Side-chain substitutions in a minibinder against a baseplate assembly protein

The surface that the binder covers consists of a largely hydrophobic helix face and a neighbouring strand bearing charged side chains. It belongs to a baseplate assembly protein from Pseudomonadota, and the sequence used here may represent a single domain.

Target sequence: MSGMNVSTGKALTGMDHIKQSITDILTTPLGSRVMRREYGSLLPSLIDQPLNGATLLRAYSAVVVAINEWEPRIRLERIVKLVNSDKPGTALLEMDVVHVSGTTATAQRIAVSISNGGAI

Starting minibinder, 85 residues: NMANRELASIIRRIIEQIEIRLASGDGSRRATRDIRRVHRRMLRLLQLVEDHIAKEGEPASIKTRMYILYQRRFIRLLRMIARIL

Predicted starting complex, target first:
């Protein structure tokens, strides 16, 4: 798979939907969905504070658990970085993932911005 | 065996973070003791996954079954970390 059509169109569209799903999962506080109280992650409550030491371990664990539970179209290979961003309550997450579709497995690096809805 | 290699990679990353937490000395004595127990279990799990990756001649169905079992053990250990911290 090479060239402009492969790199721009179909693969990016598919992964765009998955990135949106991951963003939604990771930004949804556990218990906040009336019909799906287990949906989401602990990450919104963790990114209010500096991501280091113990808080980073909790954040990594929250990411892996939530993606494993709610986004079956990918397998998480590694977390490349998870760091606070310039905005309060916001973090940048970079991951290496493998997108599994039918018999095809495609490795890709994705970046998502996680926000807990601001200072409120 | 691609899935098992991916799993080993993320387990190693978690082990690194556990070791950083243990070296920092943060937290209560109980939390540190419980995190040390999880650390040993993560190391053992990583060894099991790596030994399985090294196996030759396994049918794909067996490799998939073992991945699922290892992944479930990993997720359980991650949930224990979240409870402790």
């Amino acid at each position: 798979m090479s060239g402009m059509n492969v790199s721009t169109g179909k693969a990016l569209t598919g992964m765009d939907h998955i990135k949106q799903s991951i963003t939604d999962i990771l930004t949804t506080p556990l218990g906040s969905r009336v019909m799906r109280r287990e949906y989401g992650s602990l990450l919104p409550s963790l990114i209010d504070q500096p991501l280091n030491g113990a808080t980073l371990l909790r954040a990594y664990s929250a990411v892996v658990v939530a993606i494993n539970e709610w986004e079956p179209r990918i397998r998480l290979e590694r977390i490349v970085k998870l760091v606070n961003s310039d905005k309060p309550g916001t973090a940048l997450l970079e991951m290496d993932v493998v997108h599994v579709s039918g018999t095809t497995a495609t490795a890709q690096r994705i970046a998502v911005s996680i926000s807990n809805g601001g200072a409120i | 065996n691609m899935a098992n290699r991916e799993l080993a990679s993320i387990i190693r990353r978690i082990i690194e973070q556990i070791e950083i937490r243990l070296a920092s000395g943060d937290g209560s004595r109980r939390a540190t003791r419980d995190i040390r127990r999880v650390h040993r279990r993560m190391l053992r799990l990583l060894q099991l996954v790596e030994d399985h990756i090294a196996k030759e001649g396994e049918p794909a169905s067996i490799k998939t079954r073992m991945y699922i079992l290892y992944q479930r053990r990993f997720i359980r250990l991650l949930r224990m970390i979240a409870r402790i911290l």

The binder's first helix lies against the target's strand, from Arg75 to Ile79, and continues over Tyr60 and Leu57. Its third helix follows the target helix from Leu57 to Glu69. All structures and binding effects here are computed, so they are plausible estimates rather than measurements. Each round makes one substitution in the best design so far and is judged against that design.

Round 1. Leucine 78, in the binder's third helix, is changed to glutamine. The leucine rests on Ser61, Val64 and Val65 of the target. Predicted affinity decreases, and leucine stays. The variant cannot be placed reliably on the target, so its contacts are unknown, but a polar amide may be costly to bury against two valines.

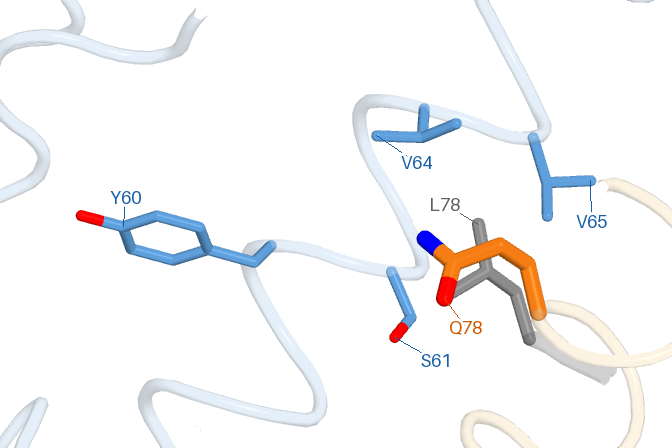
Leucine 78 (gray) to glutamine (orange), with target Tyr60, Ser61, Val64 and Val65 in blue. The close-ups each come from a single predicted structure, whose polar contacts are dashed; a bond that most other predictions lack is treated as absent in the text.

Round 2. In the first helix, the substitution is glutamate 6 to serine. The glutamate forms a salt bridge with target Arg75 and touches Glu77 and Val98. The variant is predicted to bind better and is carried forward. Serine still touches Arg75, while binder Ile10 trades a backbone hydrogen bond with Glu77 for packing, and binder Arg13 comes close to target Arg78. Removing a negative charge beside Glu77 plausibly outweighs the lost salt bridge.

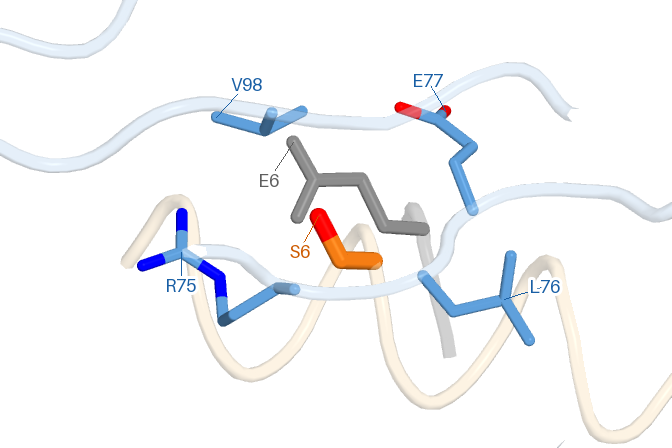
Glutamate 6 to serine, beside target Arg75, Glu77 and Val98.

Round 3. Isoleucine 18, which lies in the first helix against target Leu57, is changed to tryptophan. Computed binding goes down sharply, and the substitution is dropped. No dependable bound arrangement emerges; the indole ring is probably too large for the space beside Leu57.

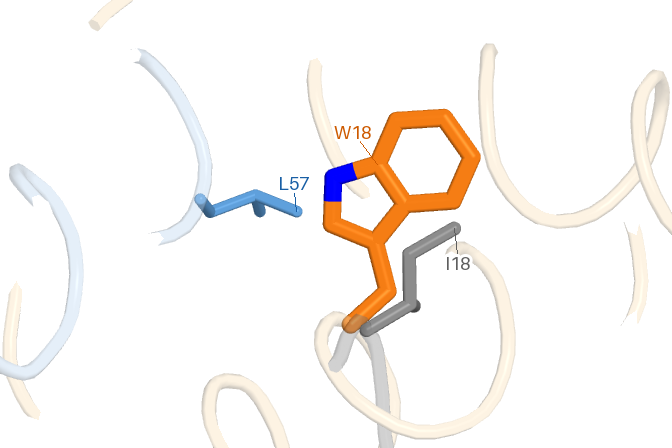
Isoleucine 18 to tryptophan, next to target Leu57.

Round 4. The third helix receives the substitution alanine 82 to isoleucine. The alanine only grazes target Leu42 and Arg58. Predicted affinity increases greatly, making this the best design so far. Isoleucine packs against target Ser61 and Ala62, and its backbone hydrogen-bonds to Arg58, although binder Gln71 loses its packing against Asn68. The larger aliphatic group appears to fill space left open above two small target side chains.

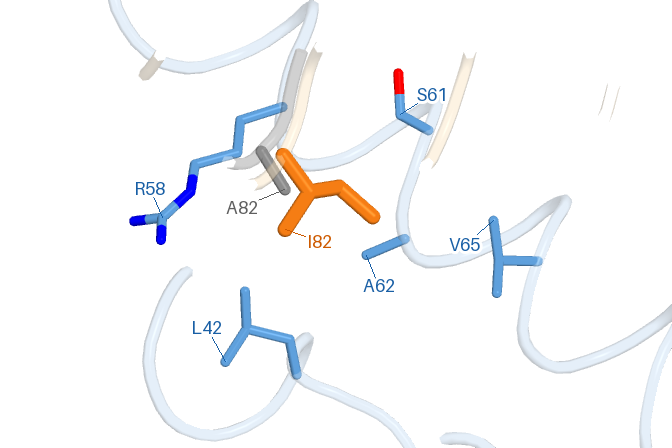
Alanine 82 to isoleucine, among target Leu42, Arg58, Ser61 and Ala62.

Round 5. The same position goes from isoleucine 82 to tyrosine, replacing the side chain that covers target Ser61 and Ala62. This design is predicted to bind far worse, so isoleucine remains. Tyrosine keeps the backbone hydrogen bond to Arg58 but lies against target Leu42, Leu46 and Arg58 instead. Its long, rigid ring seems unable to settle where isoleucine fits.

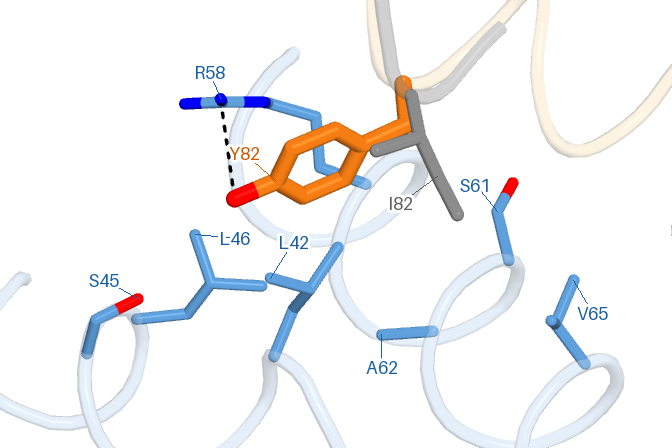
Isoleucine 82 to tyrosine, with target Leu42, Leu46, Arg58, Ser61 and Ala62.

Round 6. Isoleucine 81, the third-helix neighbour that contacts target Leu57, is changed to valine. Computed binding goes down, and isoleucine is retained. Valine only brushes Leu57, Arg58 and Ser61, and binder Ala3, Ser9 and Phe74 lose their contacts with target Arg75, Glu77 and Val64, respectively. Such distant changes suggest that the full length of isoleucine helps seat the whole binder.

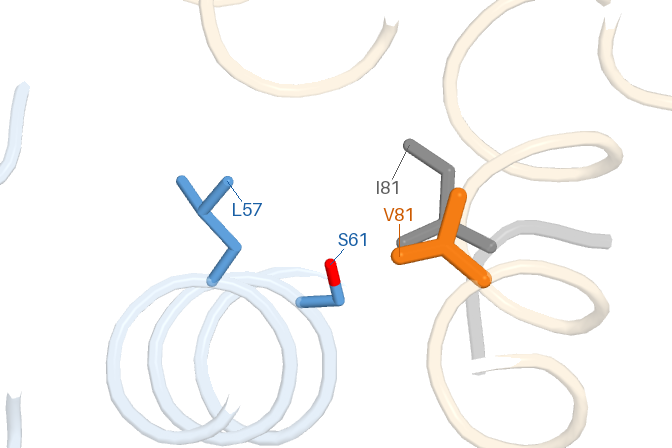
Isoleucine 81 to valine, near target Leu57 and Ser61.

Round 7. At the start of the first helix, methionine 2 is changed to histidine. The methionine makes marginal contact with target Ala105. Predicted affinity is essentially unchanged, and the substitution is not kept. Histidine finds no consistent partner on the target, suggesting that this peripheral position contributes little.

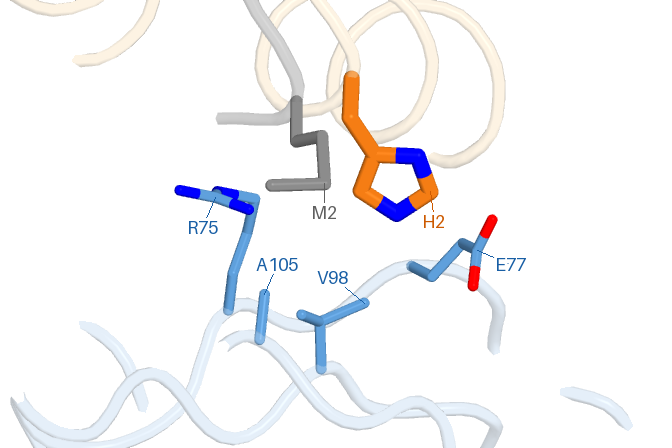
Methionine 2 to histidine, with target Arg75, Glu77, Val98 and Ala105.

Round 8. Toward the other end of that helix, the substitution is arginine 21 to alanine. The arginine leans on target Leu57. Computed binding goes up, and alanine is carried forward. It preserves the Leu57 contact, so the contacts alone do not explain the gain. A methyl group may serve without the cost of holding a flexible, charged chain beside a hydrophobic surface.

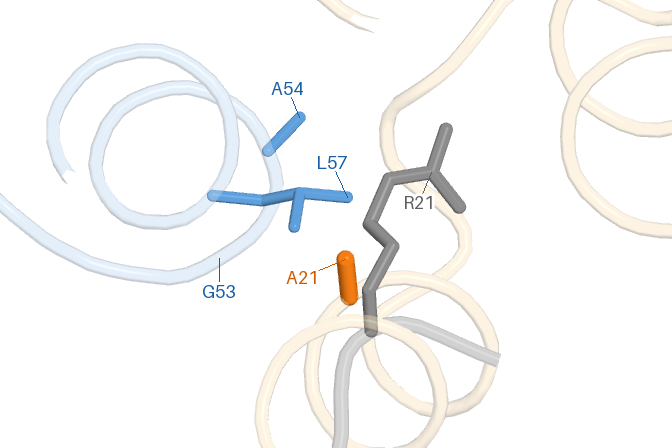
Arginine 21 to alanine, beside target Gly53, Ala54 and Leu57.

Round 9. Isoleucine 75, on the third helix and in contact with target Val65 and Asn68, is changed to phenylalanine. The variant is predicted to bind worse and is set aside. The ring keeps both contacts and also reaches Val64, but binder Ile14 parts from target Tyr60. Extra bulk here may shift the first helix away from its own packing site.

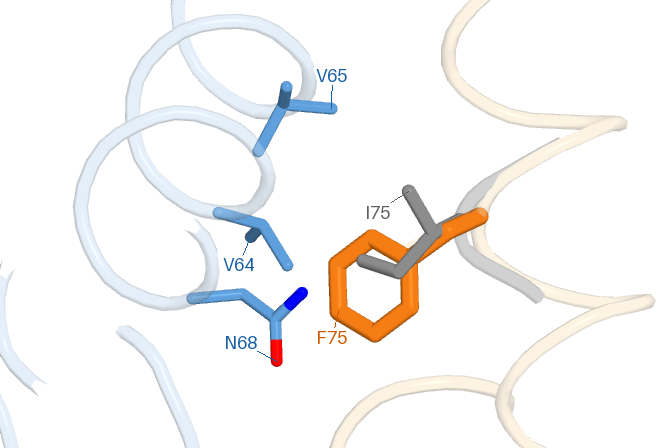
Isoleucine 75 to phenylalanine, with target Val64, Val65 and Asn68.

Round 10. In the loop after the first helix, aspartate 26 is changed to serine. The aspartate just skims target Gly53 and Ala54. Computed binding holds about level, and aspartate stays. Serine has only a faint contact with Ala54, so the charge at this edge probably matters little.

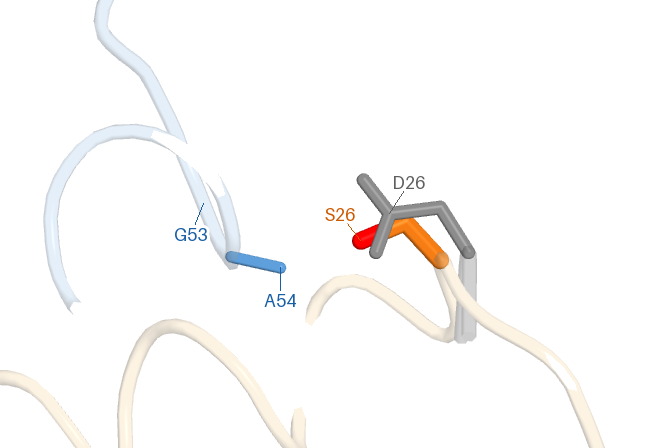
Aspartate 26 to serine, near target Gly53 and Ala54.

Round 11. Back in the third helix, the substitution is isoleucine 81 to histidine, at a side chain that sits against target Leu57. Predicted affinity decreases steeply, leaving the best design so far unchanged. The modelled complex is too uncertain to assign contacts. A flat, polar imidazole is presumably a poor replacement for aliphatic packing against leucine.

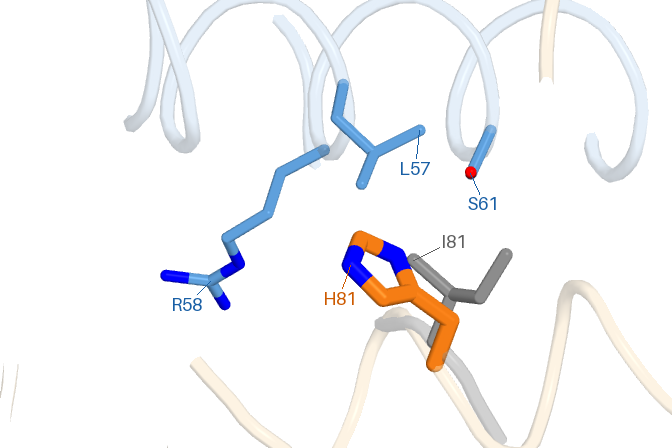
Isoleucine 81 to histidine, with target Leu57, Arg58 and Ser61.

Round 12. Leucine 78, still covering target Ser61, Val64 and Val65 from the third helix, is changed to serine. The design is predicted to bind about as well, and leucine is kept. Serine scarcely reaches those residues, and some packing elsewhere is lost, including that of binder Ile75 on Val65. However, binder Ile14 now meets Val64, and binder Gln17 hydrogen-bonds to the backbone of Gly53. These adjustments may compensate, and serine may be short enough to avoid the burial penalty proposed for glutamine.

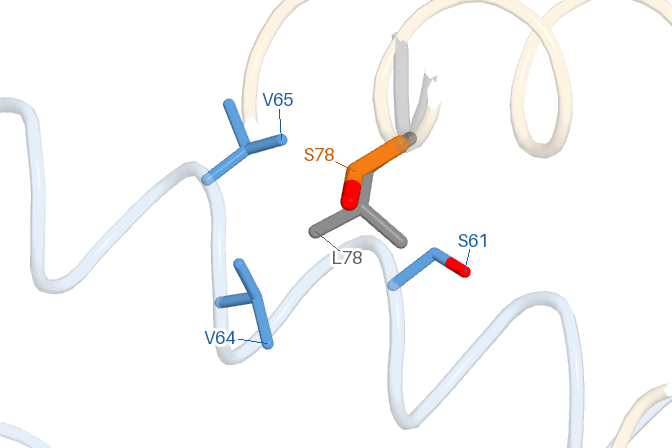
Leucine 78 to serine, opposite target Ser61, Val64 and Val65.

Round 13. One position along, arginine 79 is changed to isoleucine. The arginine touches target Val65 and forms a salt bridge with Glu69. Predicted affinity hardly moves, so arginine remains. Isoleucine keeps the Val65 contact without the salt bridge, which suggests that the ion pair adds little.

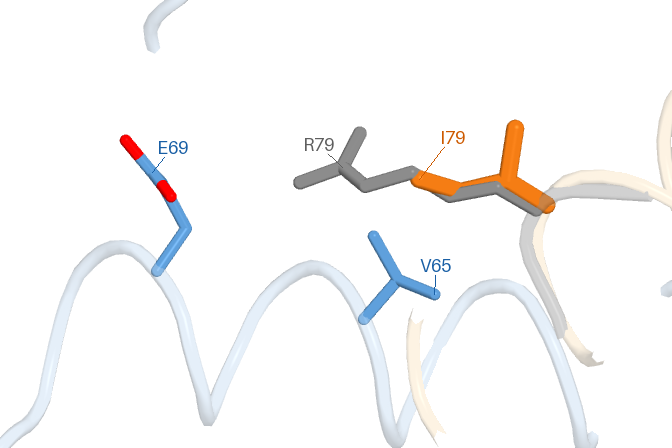
Arginine 79 to isoleucine, with target Val65 and Glu69.

Round 14. In the first helix, the substitution is isoleucine 18 to valine, shortening a side chain that meets target Leu57. Computed binding stays about the same, and isoleucine is retained. Valine still reaches Leu57. Taken with the tryptophan result, this implies that the site accepts a small trim more readily than a large addition.

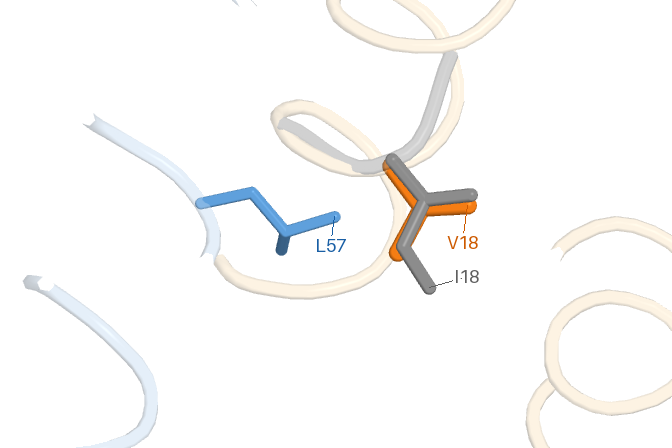
Isoleucine 18 to valine, next to target Leu57.

Round 15. The adjacent glutamine 17, which nestles among target Leu56, Leu57 and Tyr60, is changed to valine. There is no appreciable change in predicted affinity, and glutamine stays. Valine touches the same residues, and binder Ile35 gains a contact with Leu57. The position seems to contribute through packing that either side chain can supply.

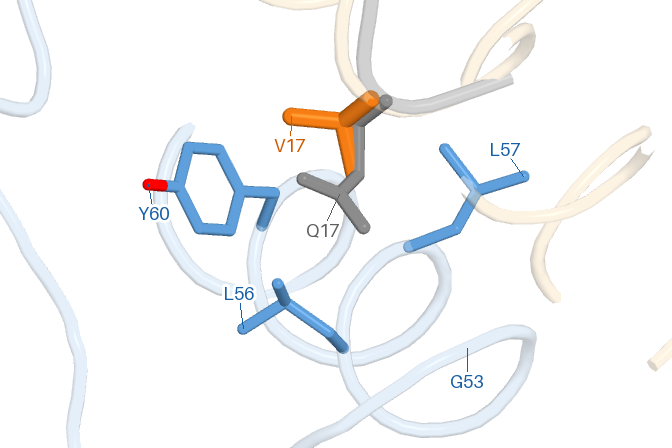
Glutamine 17 to valine, among target Gly53, Leu56, Leu57 and Tyr60.

Round 16. Arginine 13, in the first helix, is changed to leucine. The arginine lies against target Tyr60 and hydrogen-bonds both to it and to the backbone of Ile79, but is also near the positive charge of target Arg78. The variant is predicted to bind about equally well and is not adopted. Leucine packs against Tyr60 and Ile79, while binder Ser6 and Gln17 lose contact with Glu77 and Leu56, respectively. Relief of charge repulsion may roughly cancel the loss of hydrogen bonding.

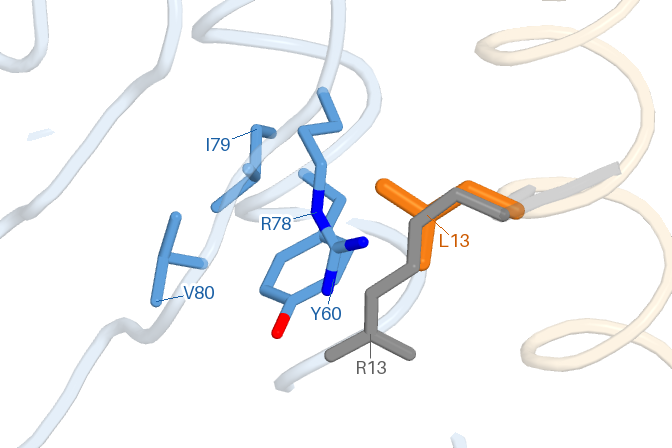
Arginine 13 to leucine, with target Tyr60, Arg78 and Ile79.

Round 17. The same position goes from arginine 13 to asparagine, again replacing the side chain that links target Tyr60 and Ile79 beside Arg78. Predicted affinity increases, and asparagine is kept. It gives up Tyr60 but retains the hydrogen bond to the Ile79 backbone and packs against Arg78, while binder Ser9 gains packing on Glu77. The likely advantage over leucine is that a neutral amide removes the repulsion while still bonding to the strand.

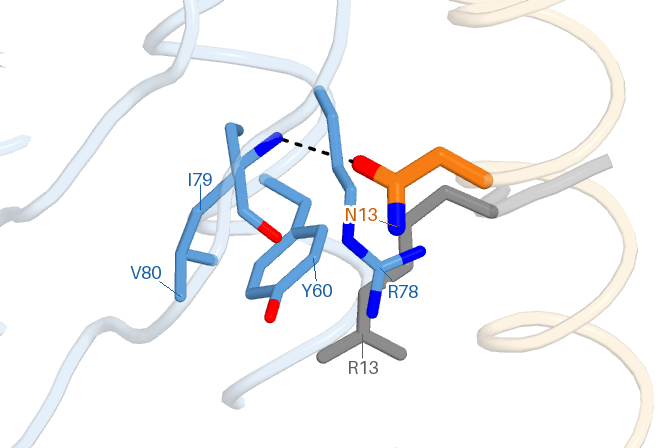
Arginine 13 to asparagine, with target Tyr60, Arg78 and Ile79.

The best design overall combines glutamate 6 to serine, arginine 13 to asparagine, arginine 21 to alanine and alanine 82 to isoleucine. It is predicted to bind far better than the starting design, and its interface is modelled with confidence.

Final sequence: NMANRSLASIIRNIIEQIEIALASGDGSRRATRDIRRVHRRMLRLLQLVEDHIAKEGEPASIKTRMYILYQRRFIRLLRMIIRIL

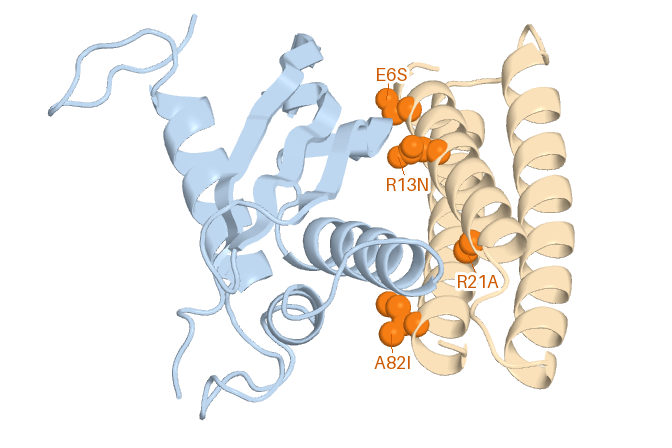
The whole final complex, with the target in pale blue, the binder in pale orange and the side chains that differ from the start as orange spheres.

Along the target helix, the predictions favor aliphatic side chains of closely matched size. Isoleucine is preferred at binder position 82, over target Ser61 and Ala62; at 81, against Leu57, where even valine falls short; and at 75, against Val65 and Asn68. Target Leu57 is further enclosed by isoleucine or valine at 18, glutamine or valine at 17 and alanine at 21. Binder Ile10, Ile14, Phe74 and Leu85 add modelled packing but are untested.

Along the target strand, the predictions favor short, neutral, polar residues: serine at binder position 6 beside Glu77, and asparagine at 13, bonded to the backbone of Ile79. They are indifferent to the substitutions tried at binder positions 2, 26 and 79, and accept leucine or serine at 78. They disfavor aromatic rings at 18, 75, 81 and 82, glutamine at 78, arginine at 21 and, apparently, like charges next to target Glu77 and Arg78.